Side chain variants of a minibinder against a DUF427 domain-containing protein

The site on this alphaproteobacterial DUF427 domain-containing protein posed a mixed chemical problem. Aromatic rings and prolines lay among histidines and charged groups, spread over strands and loops. A binder had to cover the nonpolar surfaces without stripping water from polar groups and leaving them unpaired.

The target sequence, possibly a single domain of the protein, was: MTQDNRPVLQPGPEHPISVSDSEIQTEISARDTLIATGAAALELREHVYPPVLYVDRAALPAERLERSEHTSWCPYKGEANYFHLVLEDGSKLENAVWTYEAPFEAVGAIKDRLGFYADKVKVTRL

The starting minibinder, 63 residues long, was: QNLEVIIWYDKPMGVLYLQINGDVYMMKLSKSDFEEFAEKVDEDKDYGLEFLEDNEDDFEQVR

In silico complex, binder last:
Amino acid sequence: MTQDNRPVLQPGPEHPISVSDSEIQTEISARDTLIATGAAALELREHVYPPVLYVDRAALPAERLERSEHTSWCPYKGEANYFHLVLEDGSKLENAVWTYEAPFEAVGAIKDRLGFYADKVKVTRL
Amino acid sequence: QNLEVIIWYDKPMGVLYLQINGDVYMMKLSKSDFEEFAEKVDEDKDYGLEFLEDNEDDFEQVR
């Protein structure tokens, strides 16, 4: 697949996207291990999907994030890049973290923030 | 005149996108179901269109 063929769509009444103006404090854990607490996040609501918390990258120690070669595409948000989540024992949760490094303008507020797969990482509103 | 199906998967949200001749369709599809779908498309290039036709009620046309 080439970059030129990827669909680009604009949010609208039938596919709304909103990002919260204020930050939410969160706690992040994986395999019963605390990763971060007091981590600021923005809430993104899209279409009929459950809300997603996008966590400030600065809230996670850099050694917890290992860049992956994996990518995916959302026609409304752009290309997602991925990280493996590196745990204290050296094990990894592969591709457990995603980010938009160049999001479309409609969701520019989530640029470089981190999303977490709920089946691998627990993100709790404080 | 070949109908080419271009496939995209929004992995965080679990949404399959099919682009056919400029039209774009989407449906919720789990990661495991998408992996099975992708494997079948690799084996049979017509499978994407057949899947749309067989699951028309689950798709939403978005363009």

All structures and all shifts in binding described here came from computation, and none was checked by experiment. Each design was made by mutating the best design so far and was compared with it.

The first design carried M26L, in the binder's third strand, where methionine rested against target H15. Predicted binding was improved, and M26L was carried forward. The leucine only grazed target H15 and Y49, so closer contact did not explain the gain. Its less flexible, still hydrophobic side chain may have sat better on the strand.

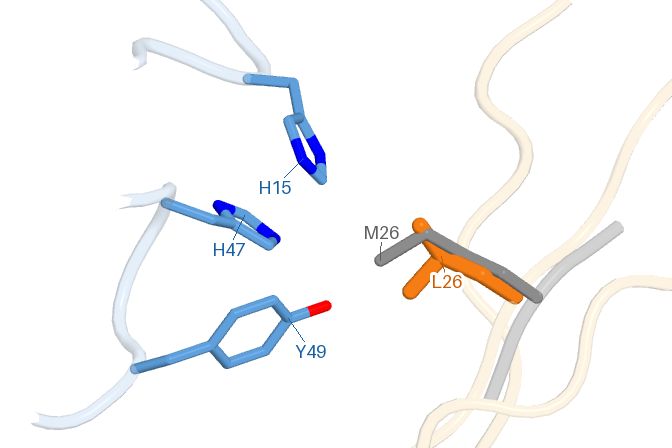
M26L is shown with target H15, H47 and Y49, with the old side chain in gray, the new one in orange and target residues in blue. Here and below, any dashes link polar atoms that lie close in one sampled model; the discussion ignores those that don't recur across predictions.

V62I lengthened a valine in the fourth strand that lightly brushed target L9 and Y76. Computed binding went down, and valine was kept. Isoleucine made fuller contact with target L9, and binder K11 gained a backbone hydrogen bond to target Y117, but binder R63 lost its contact with L9. The extra methyl group may have gained its place at its neighbor's expense.

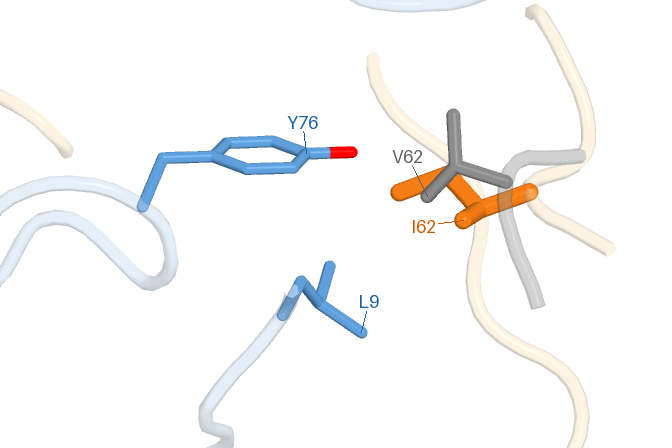
V62I is shown with target L9 and Y76.

Y17M replaced a tyrosine in the second strand whose ring lay against target P75 and Y76. The mutation was predicted to be strongly deleterious and was dropped. The binder could no longer be placed reliably on the target, so no new contacts could be assigned. Aromatic rings stack well on proline and tyrosine, and a flexible methionine probably could not supply that flat face.

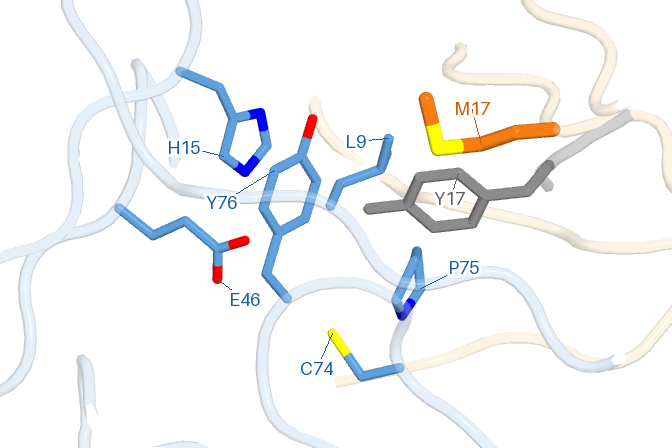
Y17M is shown with target residues including L9, P75 and Y76.

Y17Q put an amide in place of the same ring, opposite target P75 and Y76. This was expected to reduce affinity sharply, and tyrosine stayed. No dependable binding geometry emerged. With a nonpolar and a polar replacement both faring badly, the shape of the tyrosine seemed to matter.

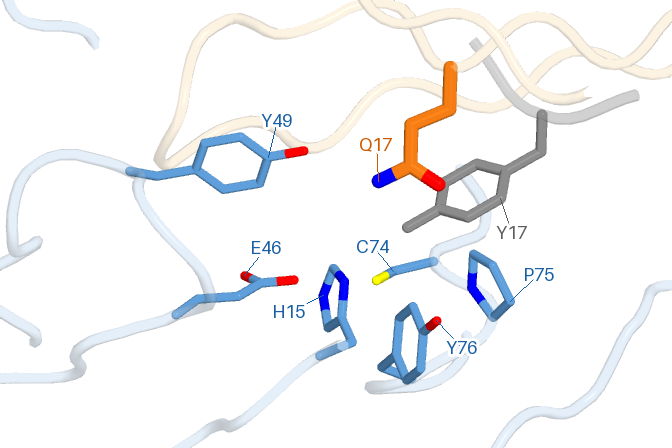
Y17Q is shown with target residues including C74, P75 and Y76.

W8G+D10Y changed the first strand. Binder W8 had spread across target N5, R6, P7 and W73, while binder D10 touched target C74 and formed a salt bridge with K77, close to the like charge of target E46. Predicted binding was greatly reduced, and neither mutation was kept. The arrangement of the complex became uncertain. Glycine may have loosened the strand and tyrosine could not supply the salt bridge, but their effects could not be separated.

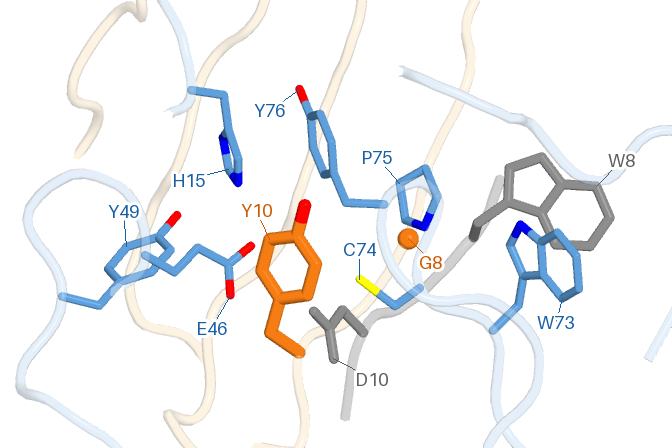
W8G+D10Y is shown with target residues including E46, W73 and C74.

D10G+M13Y removed the aspartate paired with target K77 and enlarged a loop methionine that lay on target Y49 and V52. Computed binding fell steeply, so the pair was set aside. No trustworthy placement of the binder was found. The lost charge, a more flexible strand or crowding by the new ring could each have contributed.

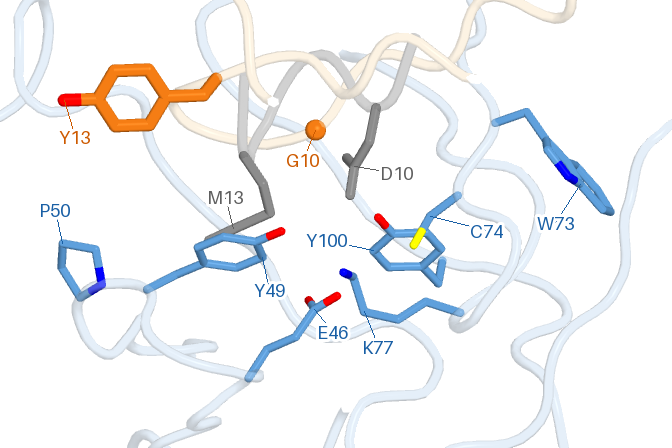
D10G+M13Y is laid onto the earlier design's pose, with target residues including Y49, C74 and K77.

W8E+Y17W exchanged the tryptophan touching target N5, R6, P7 and W73 for an acid, and enlarged the ring facing target P75 and Y76. Together they were predicted to diminish binding severely, and the design was not retained. Its position on the target was unresolved, and this design alone could not show which mutation was responsible.

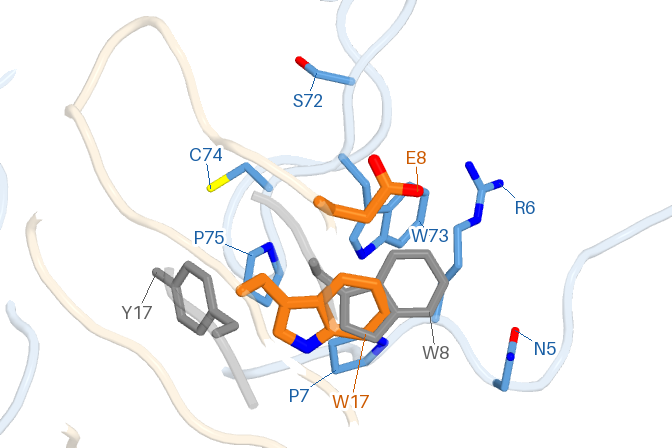
W8E+Y17W is shown with target residues including R6, W73 and P75.

L26T put a smaller, polar residue where leucine skimmed target H15 and Y49. Predicted binding was reduced, and leucine remained. Threonine kept only a glancing contact with Y49. Since leucine also outranked methionine, the position seemed to suit a branched, fully nonpolar side chain, although such faint contacts offered little explanation.

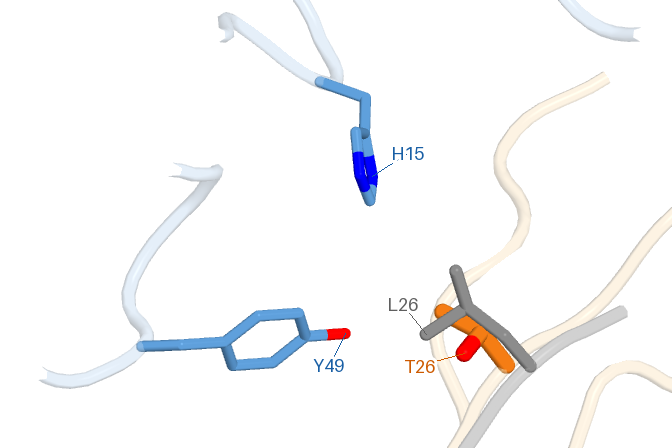
L26T is shown with target H15 and Y49.

W8E was then made alone, removing the indole that covered target N5, R6, P7 and W73. It was predicted to boost binding greatly and joined M26L in the best design so far. Glutamate retained contact with target R6 and W73. Elsewhere, the backbone of binder D10 gained a hydrogen bond with the backbone of target W73, and binder R63 gained one to the backbone of target V8. Removing the bulky ring probably let the strand settle against the target, and the acid may have suited the positive R6, though no salt bridge appeared. The result also pointed to Y17W as the liability in W8E+Y17W, suggesting that position 17 needed more than just an aromatic ring.

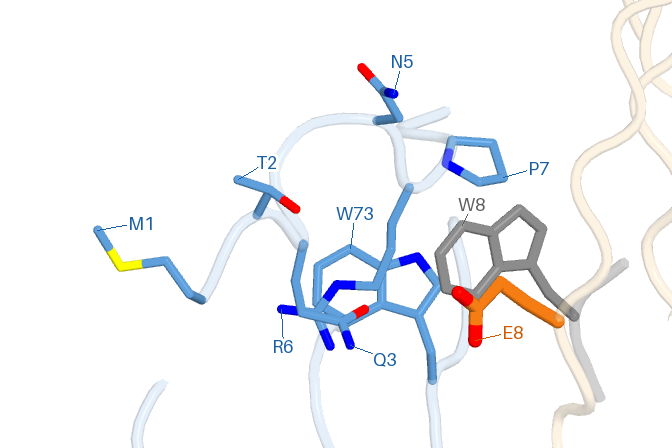
W8E is shown with target residues including N5, R6, P7 and W73.

Y17E introduced an acid where the binder's tyrosine met target P75 and Y76. Computed binding dropped heavily, and the mutation was rejected. The binder had no well-defined docking position. Beyond the loss of the ring, burying a charge against these largely nonpolar side chains was probably costly.

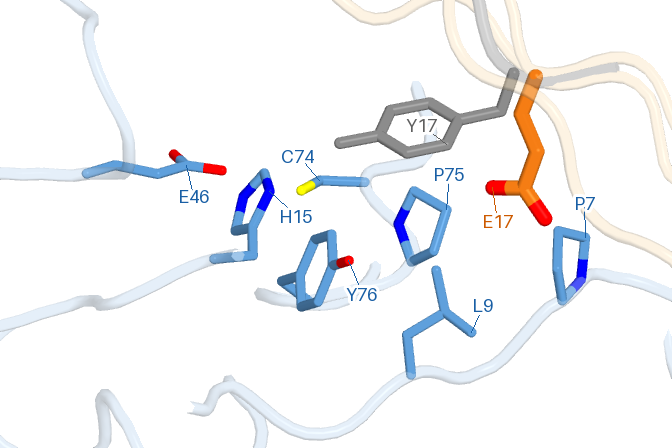
Y17E is laid onto the earlier design's pose, with target residues including L9, P75 and Y76.

D46Y lay in the binder's second helix, where the aspartate made no lasting contact with the target. It was predicted to be highly deleterious, and the best design so far stood. Tyrosine made no lasting contact either, although binder R63 lost its hold on target L9. The effect was presumably indirect, and the contacts did not account for its size.

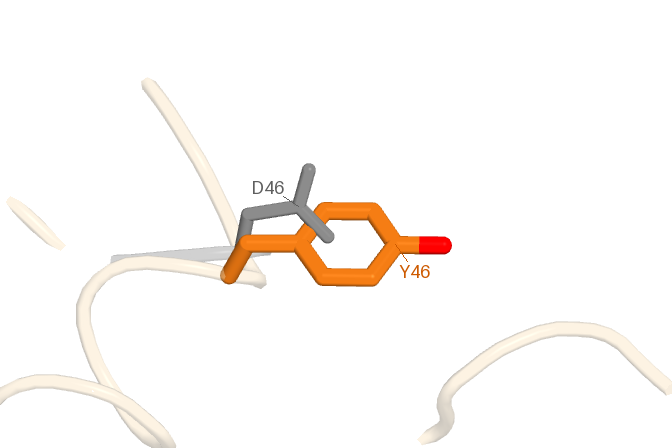
D46Y is shown on the binder, with no target residue close enough to be drawn.

E8D shortened by one methylene the first-strand acid that leaned on target R6 and W73. The change was expected to reduce affinity by a wide margin, so glutamate was kept. Aspartate touched target S72 and W73 and hydrogen bonded to the W73 backbone, but no longer reached R6. Binder D10 lost its own backbone bond to W73, and binder R63 came away from target V8 and L9. The shorter acid may have competed with the backbone pairing, and negative charge alone was evidently not enough.

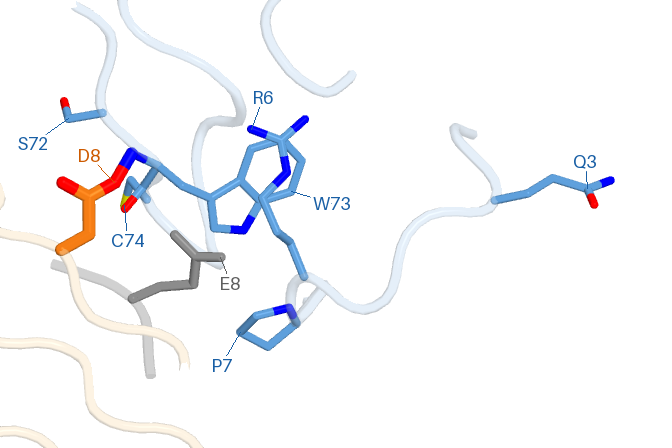
E8D is shown with target residues including R6, S72 and W73.

K11F replaced a loop lysine that hydrogen bonded to target H70 and lay against H70, Y82 and Y117. Predicted binding was essentially unchanged, and the mutation was not adopted. Phenylalanine contacted target H70 and S72, while the bond to H70 and the backbone bond between binder D10 and target W73 disappeared. The ring's contacts may have roughly offset those losses.

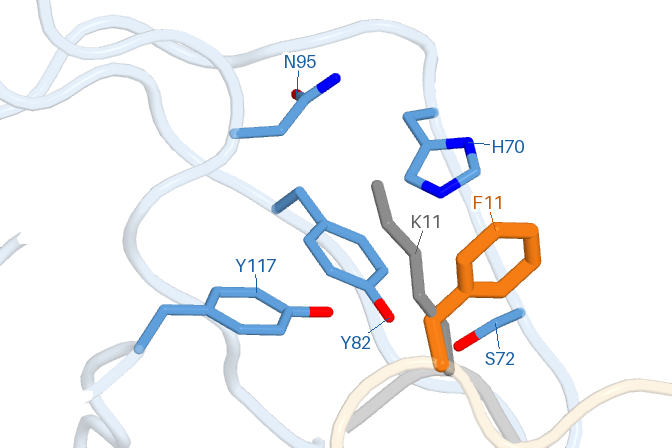
K11F is shown with target H70, S72, Y82, N95 and Y117.

D10L+R63E altered the first and fourth strands. Binder D10 had provided the salt bridge to target K77, contact with C74 and the backbone bond to W73, while binder R63 bonded to the backbone of target V8 and rested on L9. Computed binding went far down, and both original residues stayed. The complex could not be modelled with any certainty. Leucine could not pair with a lysine, nor glutamate donate hydrogen bonds as arginine does, so either change may have been at fault.

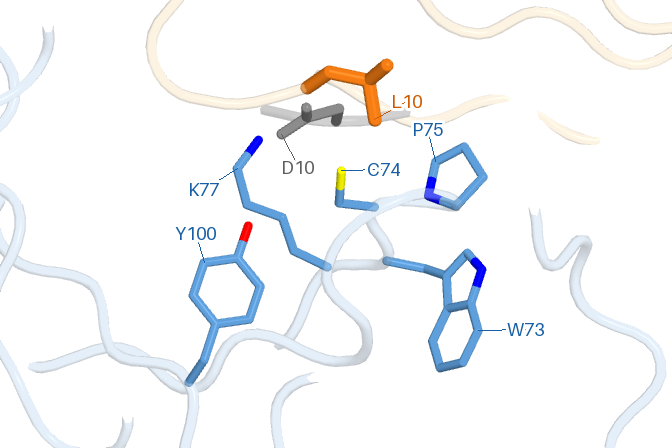
D10L is shown with target W73, C74, P75, K77 and Y100.

K11E+D46Y reversed the charge of the loop lysine beside target H70, Y82 and Y117, and again replaced the helix aspartate that lacked a steady target partner. The combination was predicted to be beneficial, and both mutations were carried forward. Binder E11 touched and hydrogen bonded to target H70, giving up the contacts with Y82 and Y117, while binder Y46 still had no steady partner. Because D46Y alone had fared badly on the same background, the gain probably came from K11E, though that mutation was not tested without Y46. A carboxylate may have been a better partner for the histidine than an amine was.

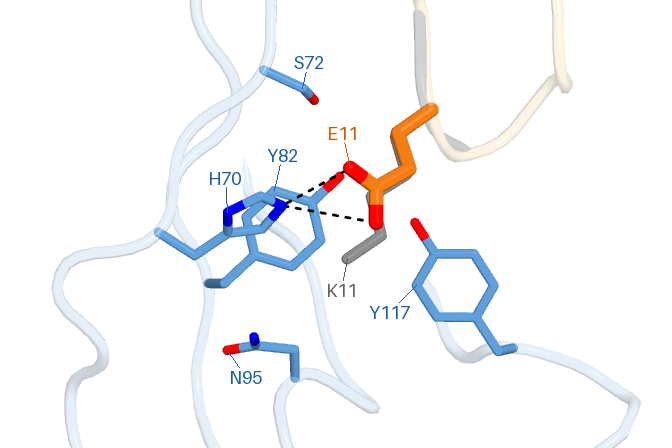
K11E is shown with target H70, S72, Y82, N95 and Y117.

E8W+V62Y put aromatic rings in place of the glutamate on target R6 and W73 and the valine on target L9. Predicted binding was much reduced, and the pair was discarded. No convincing bound orientation was obtained. Larger residues had already ranked lower at each position, so crowding was plausible, but the share of each mutation was unknown.

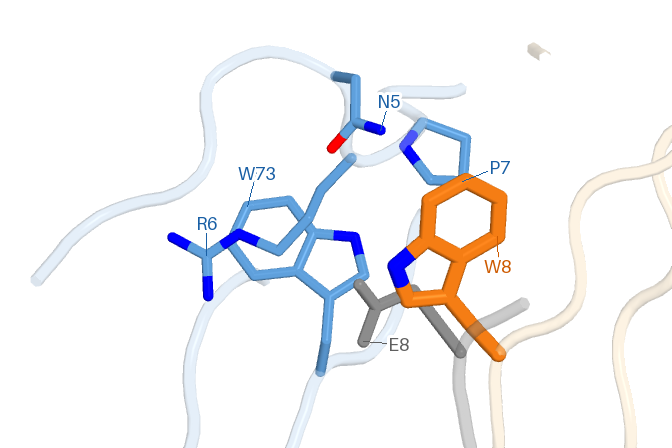
E8W is shown with target N5, R6, P7 and W73.

The best design overall carried W8E+K11E+M26L+D46Y. Its predicted binding was far better than that of the start, and its interface was modelled with confidence. Its sequence was: QNLEVIIEYDEPMGVLYLQINGDVYLMKLSKSDFEEFAEKVDEDKYYGLEFLEDNEDDFEQVR

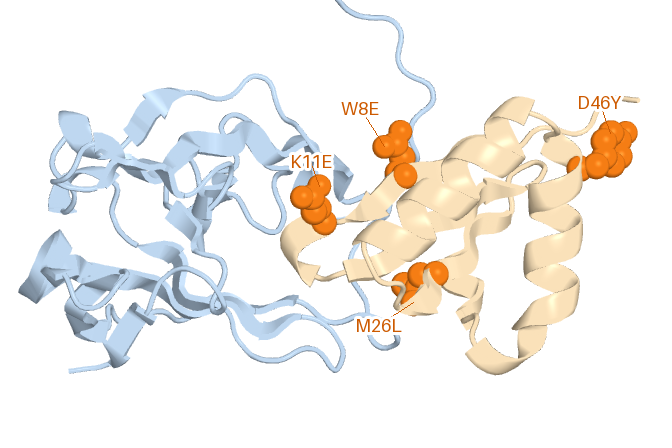
The whole final complex is shown with the target in pale blue, the binder in pale orange and the side chains that differ from the start as orange spheres.

Taken together, the predictions favored a binder whose first strand could hydrogen bond to the backbone of target W73. That pairing went with glutamate at binder position 8, long enough to reach target R6 yet slimmer than tryptophan. Aspartate at position 10 supplied the backbone bond and a salt bridge to target K77, although it was only ever replaced alongside another mutation. Position 17 called for tyrosine against target L9, P75 and Y76, and position 11 appeared to prefer a glutamate bonded to target H70.

Around these, the favored design kept valine at binder position 62 and arginine at 63 against target L9, with the arginine also bonded to the backbone of target V8. Binder I6 lay on target N5, binder P12 on target W98 and Y117, and binder M13 and V15 on target Y49, while binder E60 hydrogen bonded to target H47, though none of these was varied alone. Leucine was preferred at the peripheral position 26, and binder Y46 showed no benefit of its own. The predictions argued against replacing Y17, placing tryptophan or aspartate at position 8, enlarging position 62, or putting a small polar residue at position 26.